Biochemist: The target is PTS sugar transporter subunit IIA, from Bacillota, and the binder is a three-helix minibinder.
Target sequence: MPKEAINEDEDEELVFNENNENFVSPAKGKIVALENVPDETFSKKMLGDGFAIDIIDGKIVSPISGKLETVFSSGHAFGIKGTNGEVLIHVGIDTVALNGDGFDVAVKQGDMVKQGDVLVNVDLKRIHELGKSTLTMVLFPDGKKVNILDINKDVKIGQRICVE
Starting binder: MEEEELEGLTELDVLRRLKEAVEETAEEKGMEDAYGPIFFEVVDIFKLEVKERGAESPEELLRILRELREKIEGYFEEFKEKRRRR

Predicted complex (target, then binder):
Amino acid sequence: MPKEAINEDEDEELVFNENNENFVSPAKGKIVALENVPDETFSKKMLGDGFAIDIIDGKIVSPISGKLETVFSSGHAFGIKGTNGEVLIHVGIDTVALNGDGFDVAVKQGDMVKQGDVLVNVDLKRIHELGKSTLTMVLFPDGKKVNILDINKDVKIGQRICVE
Amino acid sequence: MEEEELEGLTELDVLRRLKEAVEETAEEKGMEDAYGPIFFEVVDIFKLEVKERGAESPEELLRILRELREKIEGYFEEFKEKRRRR
């Protein structure tokens, strides 16, 4: 059997040791600049600066540790408040209209979550069959400026994202 | 001249007014920390209403704005209730 990488057993490196806040990617996919999201609410930063991920896997995890201030009843959007700021995650565009179809939520409003905890498992095929995008927005409403360094690059769940 | 109210009113203009309304209500209730979560939900509700109604005219957008403004206080009361639960 081929030898696997040293981090095969999920003791992946959670070694975060910088003054910059540690974010991890909540999803697996390709980074998309926020201004290129085809919805002006997001691209004009009405909900803050951020980026999007064109997700290829439905597992969505918390990018930070904190309290879940918001879990939308439809399961498509989450607000997490940590000690170093607030992050909003919005799965898809206009997915509020699906009333939870395609969203298997793993958390409740008020929960304390750790970075990497599963928030929702999304049935991407189902969402697409219902005619909706699964482009996922990661937003920082507290005025944090986000430099998108690796537009169009792939990210993995838990991969560190640098913020300047 | 009041061009923004009568001429060229856009969805983003309505969102800015909703943002102000949620901010004002948060301040009046002493719940400024609830502004973000509540506005996050209001945005989705507004966008859903616009698309489901096919609202394009300033008059249609203003009607949605008025309807949502009437609900903002209720969103704050609901949020306050959720915080007291275990």
């Amino acid at each position: 059997m081929p030898k696997e990488a040293i981090n095969e057993d999920e003791d992946e490196e959670l070694v975060f040791n910088e003054n910059n806040e540690n974010f991890v990617s909540p999803a697996k996919g390709k980074i998309v600049a926020l201004e290129n999201v085809p919805d002006e609410t997001f691209s004009k930063k009405m909900l803050g600066d951020g980026f999007a991920i064109d997700i290829i896997d439905g597992k969505i995890v918390s990018p930070i540790s904190g309290k879940l201030e918001t879990v939308f009843s439809s399961g498509h959007a989450f607000g997490i408040k940590g000690t170093n700021g607030e992050v909003l995650i919005h799965v898809g565009i206009d997915t509020v209209a699906l009333n939870g179809d395609g969203f298997d939520v793993a958390v409740k409003q008020g929960d304390m979550v750790k970075q990497g905890d599963v928030l929702v498992n999304v049935d991407l095929k189902r969402i697409h069959e219902l005619g909706k995008s699964t482009l996922t927005m990661v937003l920082f409403p507290d005025g944090k400026k986000v430099n998108i360094l690796d537009i169009n690059k792939d990210v993995k769940i838990g991969q560190r994202i640098c913020v300047e | 001249m009041e061009e923004e109210e009568l001429e060229g009113l856009t969805e983003l203009d309505v969102l800015r007014r909703l943002k102000e309304a949620v901010e004002e209500t948060a301040e009046e209730k002493g719940m400024e920390d609830a502004y973000g979560p509540i506005f996050f939900e209001v945005v989705d509700i507004f966008k859903l209403e616009v698309k489901e109604r096919g609202a394009e005219s300033p008059e249609e957008l203003l009607r949605i704005l008025r309807e949502l403004r009437e609900k903002i206080e209720g969103y704050f009361e609901e949020f306050k209730e959720k915080r007291r639960r275990r």
Structural biologist: Everything we say about structure and binding here comes from computed models and a computed judgment of the interface, not from measurement.

Biochemist: Take F40I and D44F together, both on the binder's second helix. F40 lies against the target's L47, F72, A77, L88 and H90. D44 touches F72, H90 and V96, and hydrogen-bonds to H76 and H90. Does the pair reduce the binder's predicted affinity?
Structural biologist: Yes, predicted affinity seems to decrease, and the starting design stays the current lead. I40 keeps only L88 from the old set and adds P141, while F44 rests on F72, A77 and H90 without the hydrogen bonds. A likely reason is that the smaller side chain at 40 fills less of the greasy patch, though the lost polar contacts could matter too. The round can't separate them.

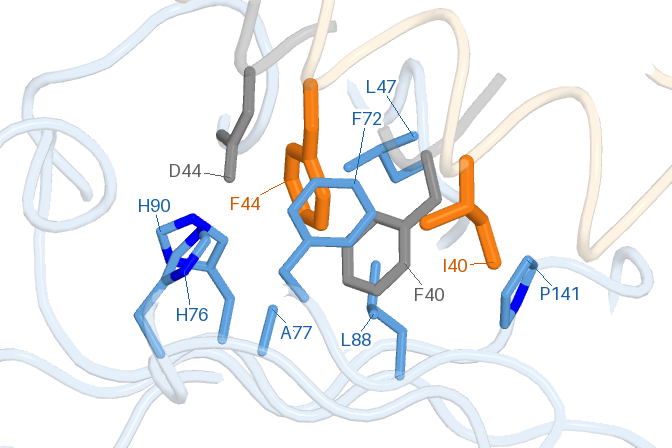
Close-up of F40I and D44F with the target's L47, F72, H76, A77, L88, H90 and P141; the old side chains are gray, the new ones orange and the target's residues blue. Dashes in these pictures mark polar contacts in a single prediction; the description keeps to bonds found in a majority of the models.

Biochemist: Next is K19I, on the first helix. K19 has no lasting contact with the target. Is it correct to say that the K19I variant is predicted to outperform the current lead?
Structural biologist: Incorrect; it is predicted to be far worse, so K19 stays. I19 only grazes the target's M46. Elsewhere, F40 loses A77 and H90, and D44 loses F72, while P37 picks up T70. Those losses fit the direction of the result, but the contacts don't really explain why one edit at the edge costs so much.

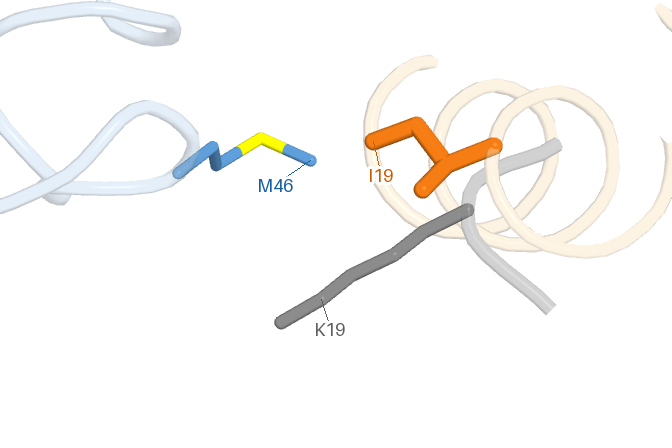
Close-up of K19I beside the target's M46.

Biochemist: I'm planning to introduce F40M alone. F40 still covers L47, F72, A77, L88 and H90 on the target. What happens to predicted binding?
Structural biologist: Predicted binding increases, and F40M is carried forward. M40 keeps L47, F72, L88 and H90 and gives up A77. Around it, D33 forms a salt bridge with the target's K81, and P37 now meets T70 and L88. Methionine is long and nonpolar, which probably lets it stay in the greasy patch. The gains nearby may contribute as much as the side chain itself.

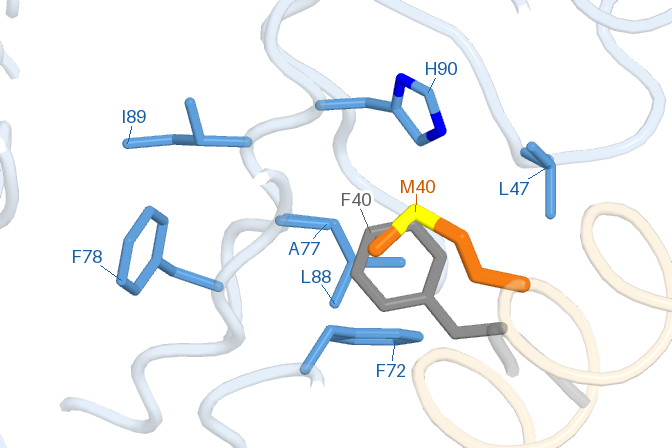
Close-up of F40M with the target's L47, F72, A77, F78, L88, I89 and H90.

Biochemist: Now L15T, on the first helix. In the current lead, L15 makes only light contact with the target's T41 and M46. Does the edit make this a better binder, as predicted?
Structural biologist: No, it's predicted to be no different, and L15 is kept. T15 sits against M46. Since the leucine was lightly engaged to begin with, swapping it for a smaller, more polar side chain probably had little to disturb.

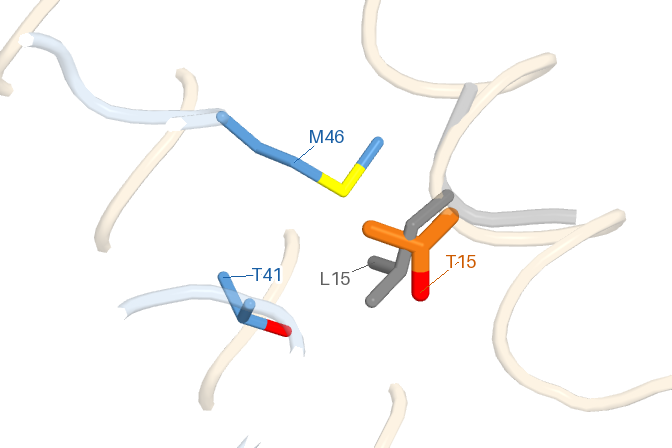
Close-up of L15T with the target's T41 and M46.

Biochemist: K19I returns, this time with P37Y. K19 brushes M46, and P37, near the start of the second helix, touches the target's T70 and L88. Does the pair reduce predicted affinity?
Structural biologist: Yes, predicted affinity seems to decrease, and neither edit is kept. Y37 spreads over E69, T70, G79 and L88, and I19 does settle on M46. But the D33 salt bridge to K81 disappears, F39 loses M46 and V43 loses T41. Those losses may outweigh the new contacts. The round doesn't say which edit is responsible, although K19I also did badly by itself.

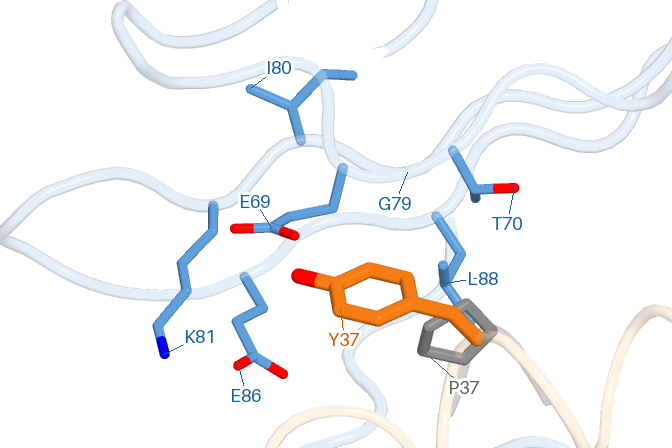
Close-up of P37Y with the target's E69, T70, G79, I80, K81, E86 and L88.

Biochemist: Then D33H with P37S. D33 holds its salt bridge to the target's K81, and P37 touches T70 and L88. Is it correct to say that this variant is predicted to outperform the current lead?
Structural biologist: Incorrect; predicted performance is on par, so both residues stay. S37 hydrogen-bonds to T70 and E86 but loses L88, and H33 makes only faint contact with E69, K81 and E86. The new hydrogen bonds may roughly offset what the salt bridge and the nonpolar contact gave.

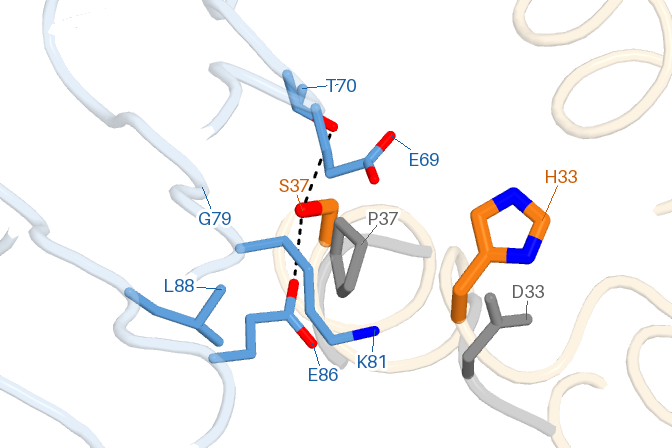
Close-up of D33H and P37S with the target's E69, T70, G79, K81, E86 and L88.

Biochemist: I'm planning to introduce G36V and K47F. G36 lightly meets the target's L88 and P141. K47, further along the same helix, forms salt bridges with D39 and D94. What happens to predicted binding?
Structural biologist: Predicted binding drops sharply, and the current lead is unchanged. V36 rests on P141, but F47 barely reaches T41 and D94. The D33 salt bridge to K81 goes as well. The likeliest cost is at 47, where an uncharged ring can't pair with two acidic residues, yet the edits came together, so that remains an inference.

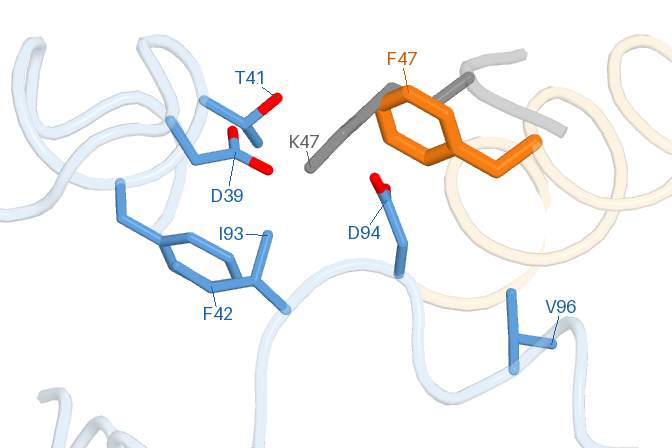
Close-up of K47F with the target's D39, T41, F42, I93, D94 and V96.

Biochemist: Now G36P with P37Y. G36 makes slight contact with L88 and P141, and P37 touches T70 and L88. Does the pair make this a better binder, as predicted?
Structural biologist: Yes, it does, and both edits join F40M in the current lead. P36 lies against the target's P141, and Y37 covers E69, T70, G79 and L88. M40 also regains A77. The D33 salt bridge to K81 is lost, apparently at no net cost. The tyrosine's larger surface is a plausible source of the gain, but the proline arrived with it and may share the credit.

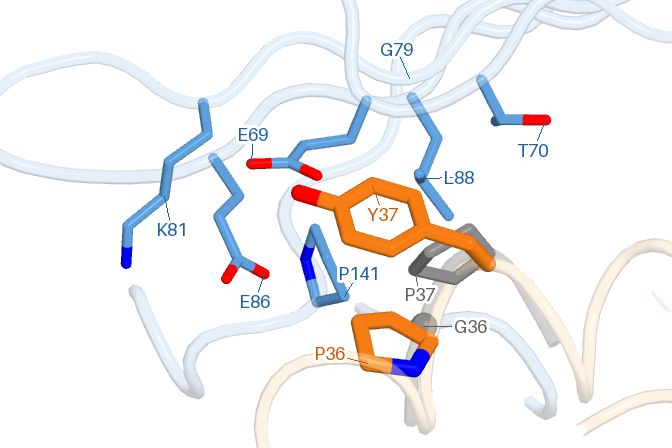
Close-up of G36P and P37Y with the target's E69, T70, G79, K81, E86, L88 and P141.

Biochemist: K51S is next, towards the far end of the second helix. K51 forms a salt bridge with the target's D94. Does the edit reduce predicted affinity?
Structural biologist: No, predicted affinity seems steady, and K51 is kept. S51 has no lasting contact with the target. The lost salt bridge may matter little because K47 also pairs with D94.

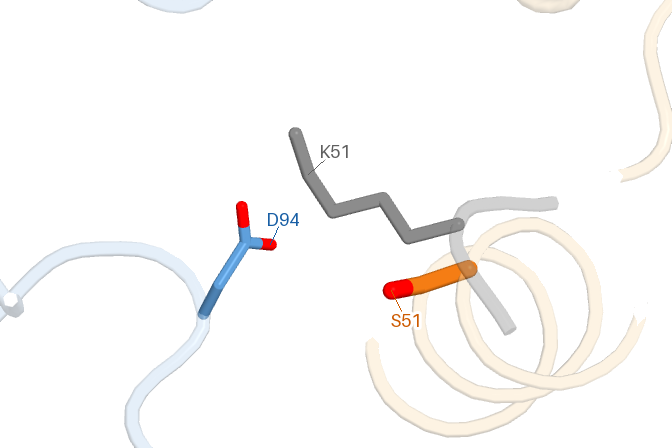
Close-up of K51S with the target's D94.

Biochemist: Consider L15I with I45Q. L15 touches the target's T41, and I45 has no steady contact with the target. Is it correct to say that this variant is predicted to outperform the current lead?
Structural biologist: Incorrect; the two are predicted to perform alike, and neither edit is kept. I15 meets T41 and M46, and Q45 still touches nothing on the target. L12 and F39 both lose M46, and M40 loses A77. At 15, one nonpolar side chain replaces another of the same size, so a small effect is unsurprising.

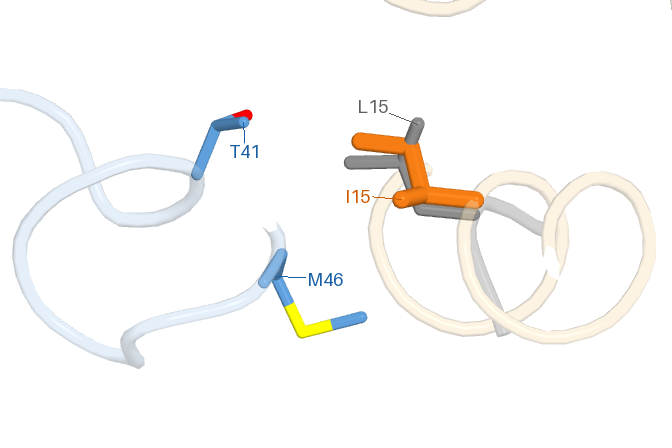
Close-up of L15I with the target's T41 and M46.

Biochemist: I'm planning to introduce Y37W. Y37 covers E69, T70, G79 and L88 on the target. What happens to predicted binding?
Structural biologist: Predicted binding stays put, so Y37 remains. W37 keeps all of those contacts and adds E86, V87 and P141. Meanwhile, M40 loses A77 and D44 loses H90. The bigger aromatic ring reaches further, but the losses deeper in the interface may cancel the benefit.

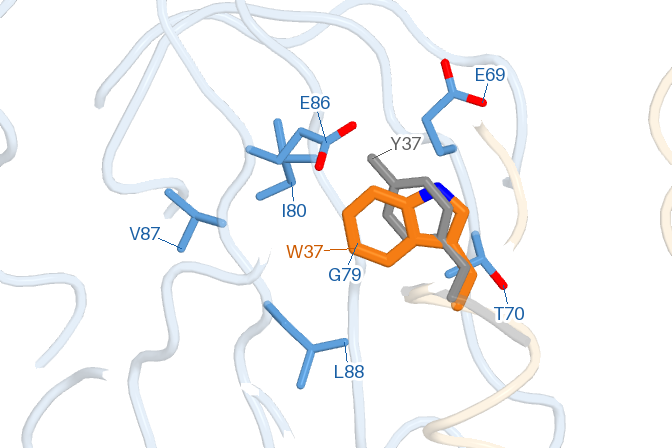
Close-up of Y37W with the target's E69, T70, G79, I80, E86, V87 and L88.

Biochemist: Now M40V with K47Y. M40 touches L47, F72, A77, L88 and H90, and K47 has its salt bridges to D39 and D94. Does the pair make this a better binder, as predicted?
Structural biologist: No, a far worse one, and the current lead stands. V40 holds L47, F72 and L88 but loses A77 and H90. Y47 makes only weak contact with D39, T41 and D94. A shorter side chain at 40 and a missing positive charge at 47 both look costly, but this round can't apportion the damage.

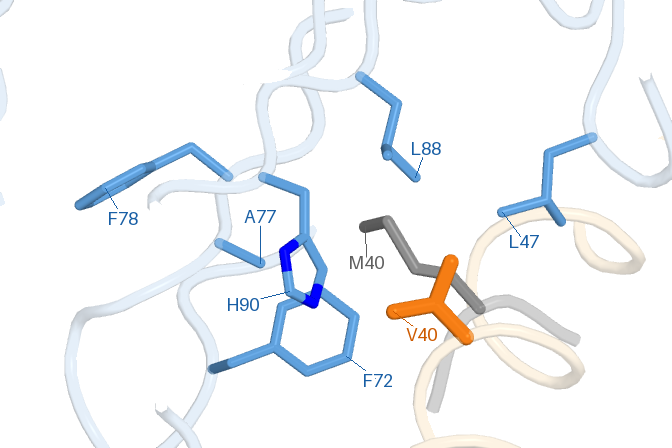
Close-up of M40V with the target's L47, F72, A77, F78, L88 and H90.

Biochemist: Then M40F with R86Q. M40 sits on L47, F72, A77, L88 and H90, and R86, at the binder's tail, rests on the target's G110. Does the pair reduce predicted affinity?
Structural biologist: No, predicted affinity seems to increase, and both edits enter the current lead. F40 covers the same target residues as M40 did. Q86 keeps G110 and adds a hydrogen bond to K67. Y37 also gains E86, and D44 gains F72. Glutamine may suit the spot because, unlike arginine, it brings no positive charge near K67. How much comes from each edit is unknown.

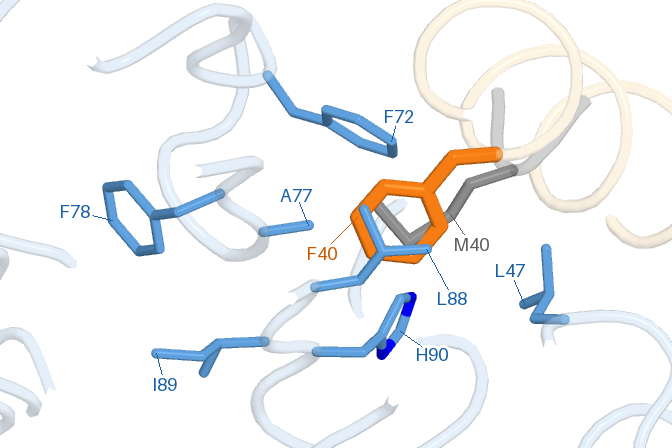
Close-up of M40F with the target's L47, F72, A77, F78, L88, I89 and H90.

Biochemist: Next, P36E with R83K. P36 lies on P141. R83, on the third helix, forms a salt bridge with the target's E69, though it also sits near the like-charged K67. Is it correct to say that this variant is predicted to outperform the current lead?
Structural biologist: Incorrect; it is predicted to be far worse, and both edits are dropped. E36 still touches P141 but sits close to the target's E86, another negative charge. K83 finds no steady partner, and the whole binder shifts in its pose. Repulsion at 36 is a reasonable suspect, with the lost E69 salt bridge as another.

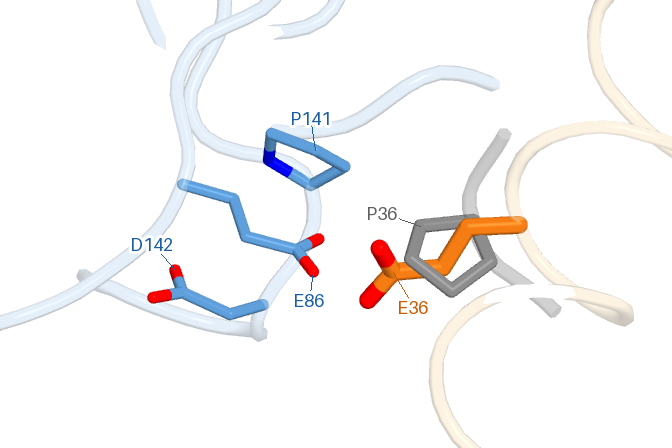
Close-up of P36E with the target's E86, P141 and D142.

Biochemist: I'm planning to introduce D44L and K82R. D44 touches F72, H90 and V96 and hydrogen-bonds to H76 and H90. K82, on the third helix, rests on the target's Q109. What happens to predicted binding?
Structural biologist: Predicted binding stays put, and the current lead is unchanged. L44 touches F72 and H76 without hydrogen bonds. R82 keeps Q109, and its side chain hydrogen-bonds to the backbone of E69. That new bond may help make up for those lost at 44, but the pair can't show it.

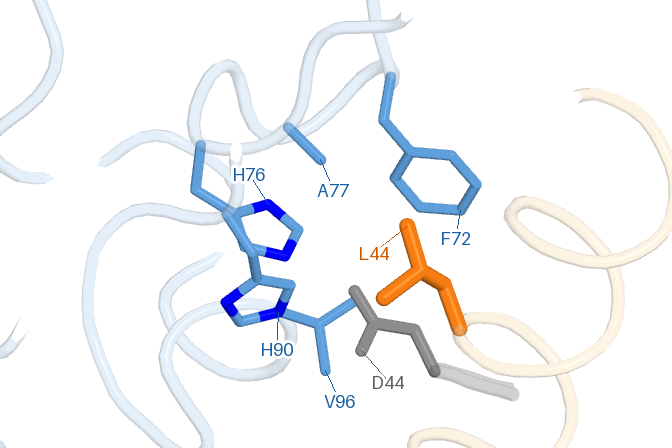
Close-up of D44L with the target's F72, H76, A77, H90 and V96.

Biochemist: So which design comes out on top?
Structural biologist: The one carrying G36P, P37Y and R86Q, with phenylalanine back at 40. It is predicted to be far better than the starting binder.
Best design: MEEEELEGLTELDVLRRLKEAVEETAEEKGMEDAYPYIFFEVVDIFKLEVKERGAESPEELLRILRELREKIEGYFEEFKEKRRRQ

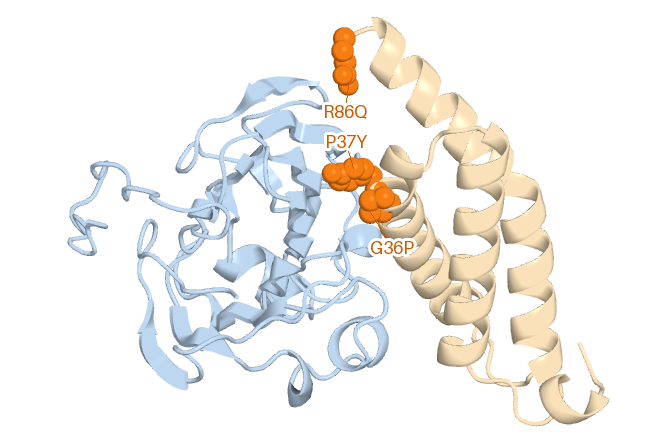
The whole final complex, with the target pale blue, the binder pale orange and the side chains that differ from the start shown as orange spheres.

Biochemist: What does this target want from a binder?
Structural biologist: The predictions favor a long or bulky nonpolar side chain at 40, set against the target's L47, F72, A77, L88 and H90. Phenylalanine and methionine both do well there. Isoleucine and valine appear only in losing pairs, so the case against them is suggestive. At 37, a broad aromatic looks good over E69, T70, G79 and L88, with tyrosine and tryptophan level. Tyrosine's gain came alongside proline at 36, which meets P141.

Biochemist: And the charges?
Structural biologist: Keep lysine at 47, facing D39 and D94; both aromatic replacements sit in sharply worse designs, though each had a partner edit. Lysine at 51 seems dispensable. At 86, glutamine near K67 is favored, with its share of the gain unproven. D44 makes hydrogen bonds to H76 and H90, yet leucine there, paired with K82R, breaks even, so those bonds may not be essential.

Biochemist: What should a designer avoid?
Structural biologist: Avoid isoleucine at 19, which is the clearest warning because it fails alone, even if the contacts don't say why. Be wary of a negative charge at 36, close to E86, and of giving up R83's salt bridge to E69; those two were only tested together. Position 15 is forgiving, so the predictions favor spending effort on 36, 37, 40 and 47 instead.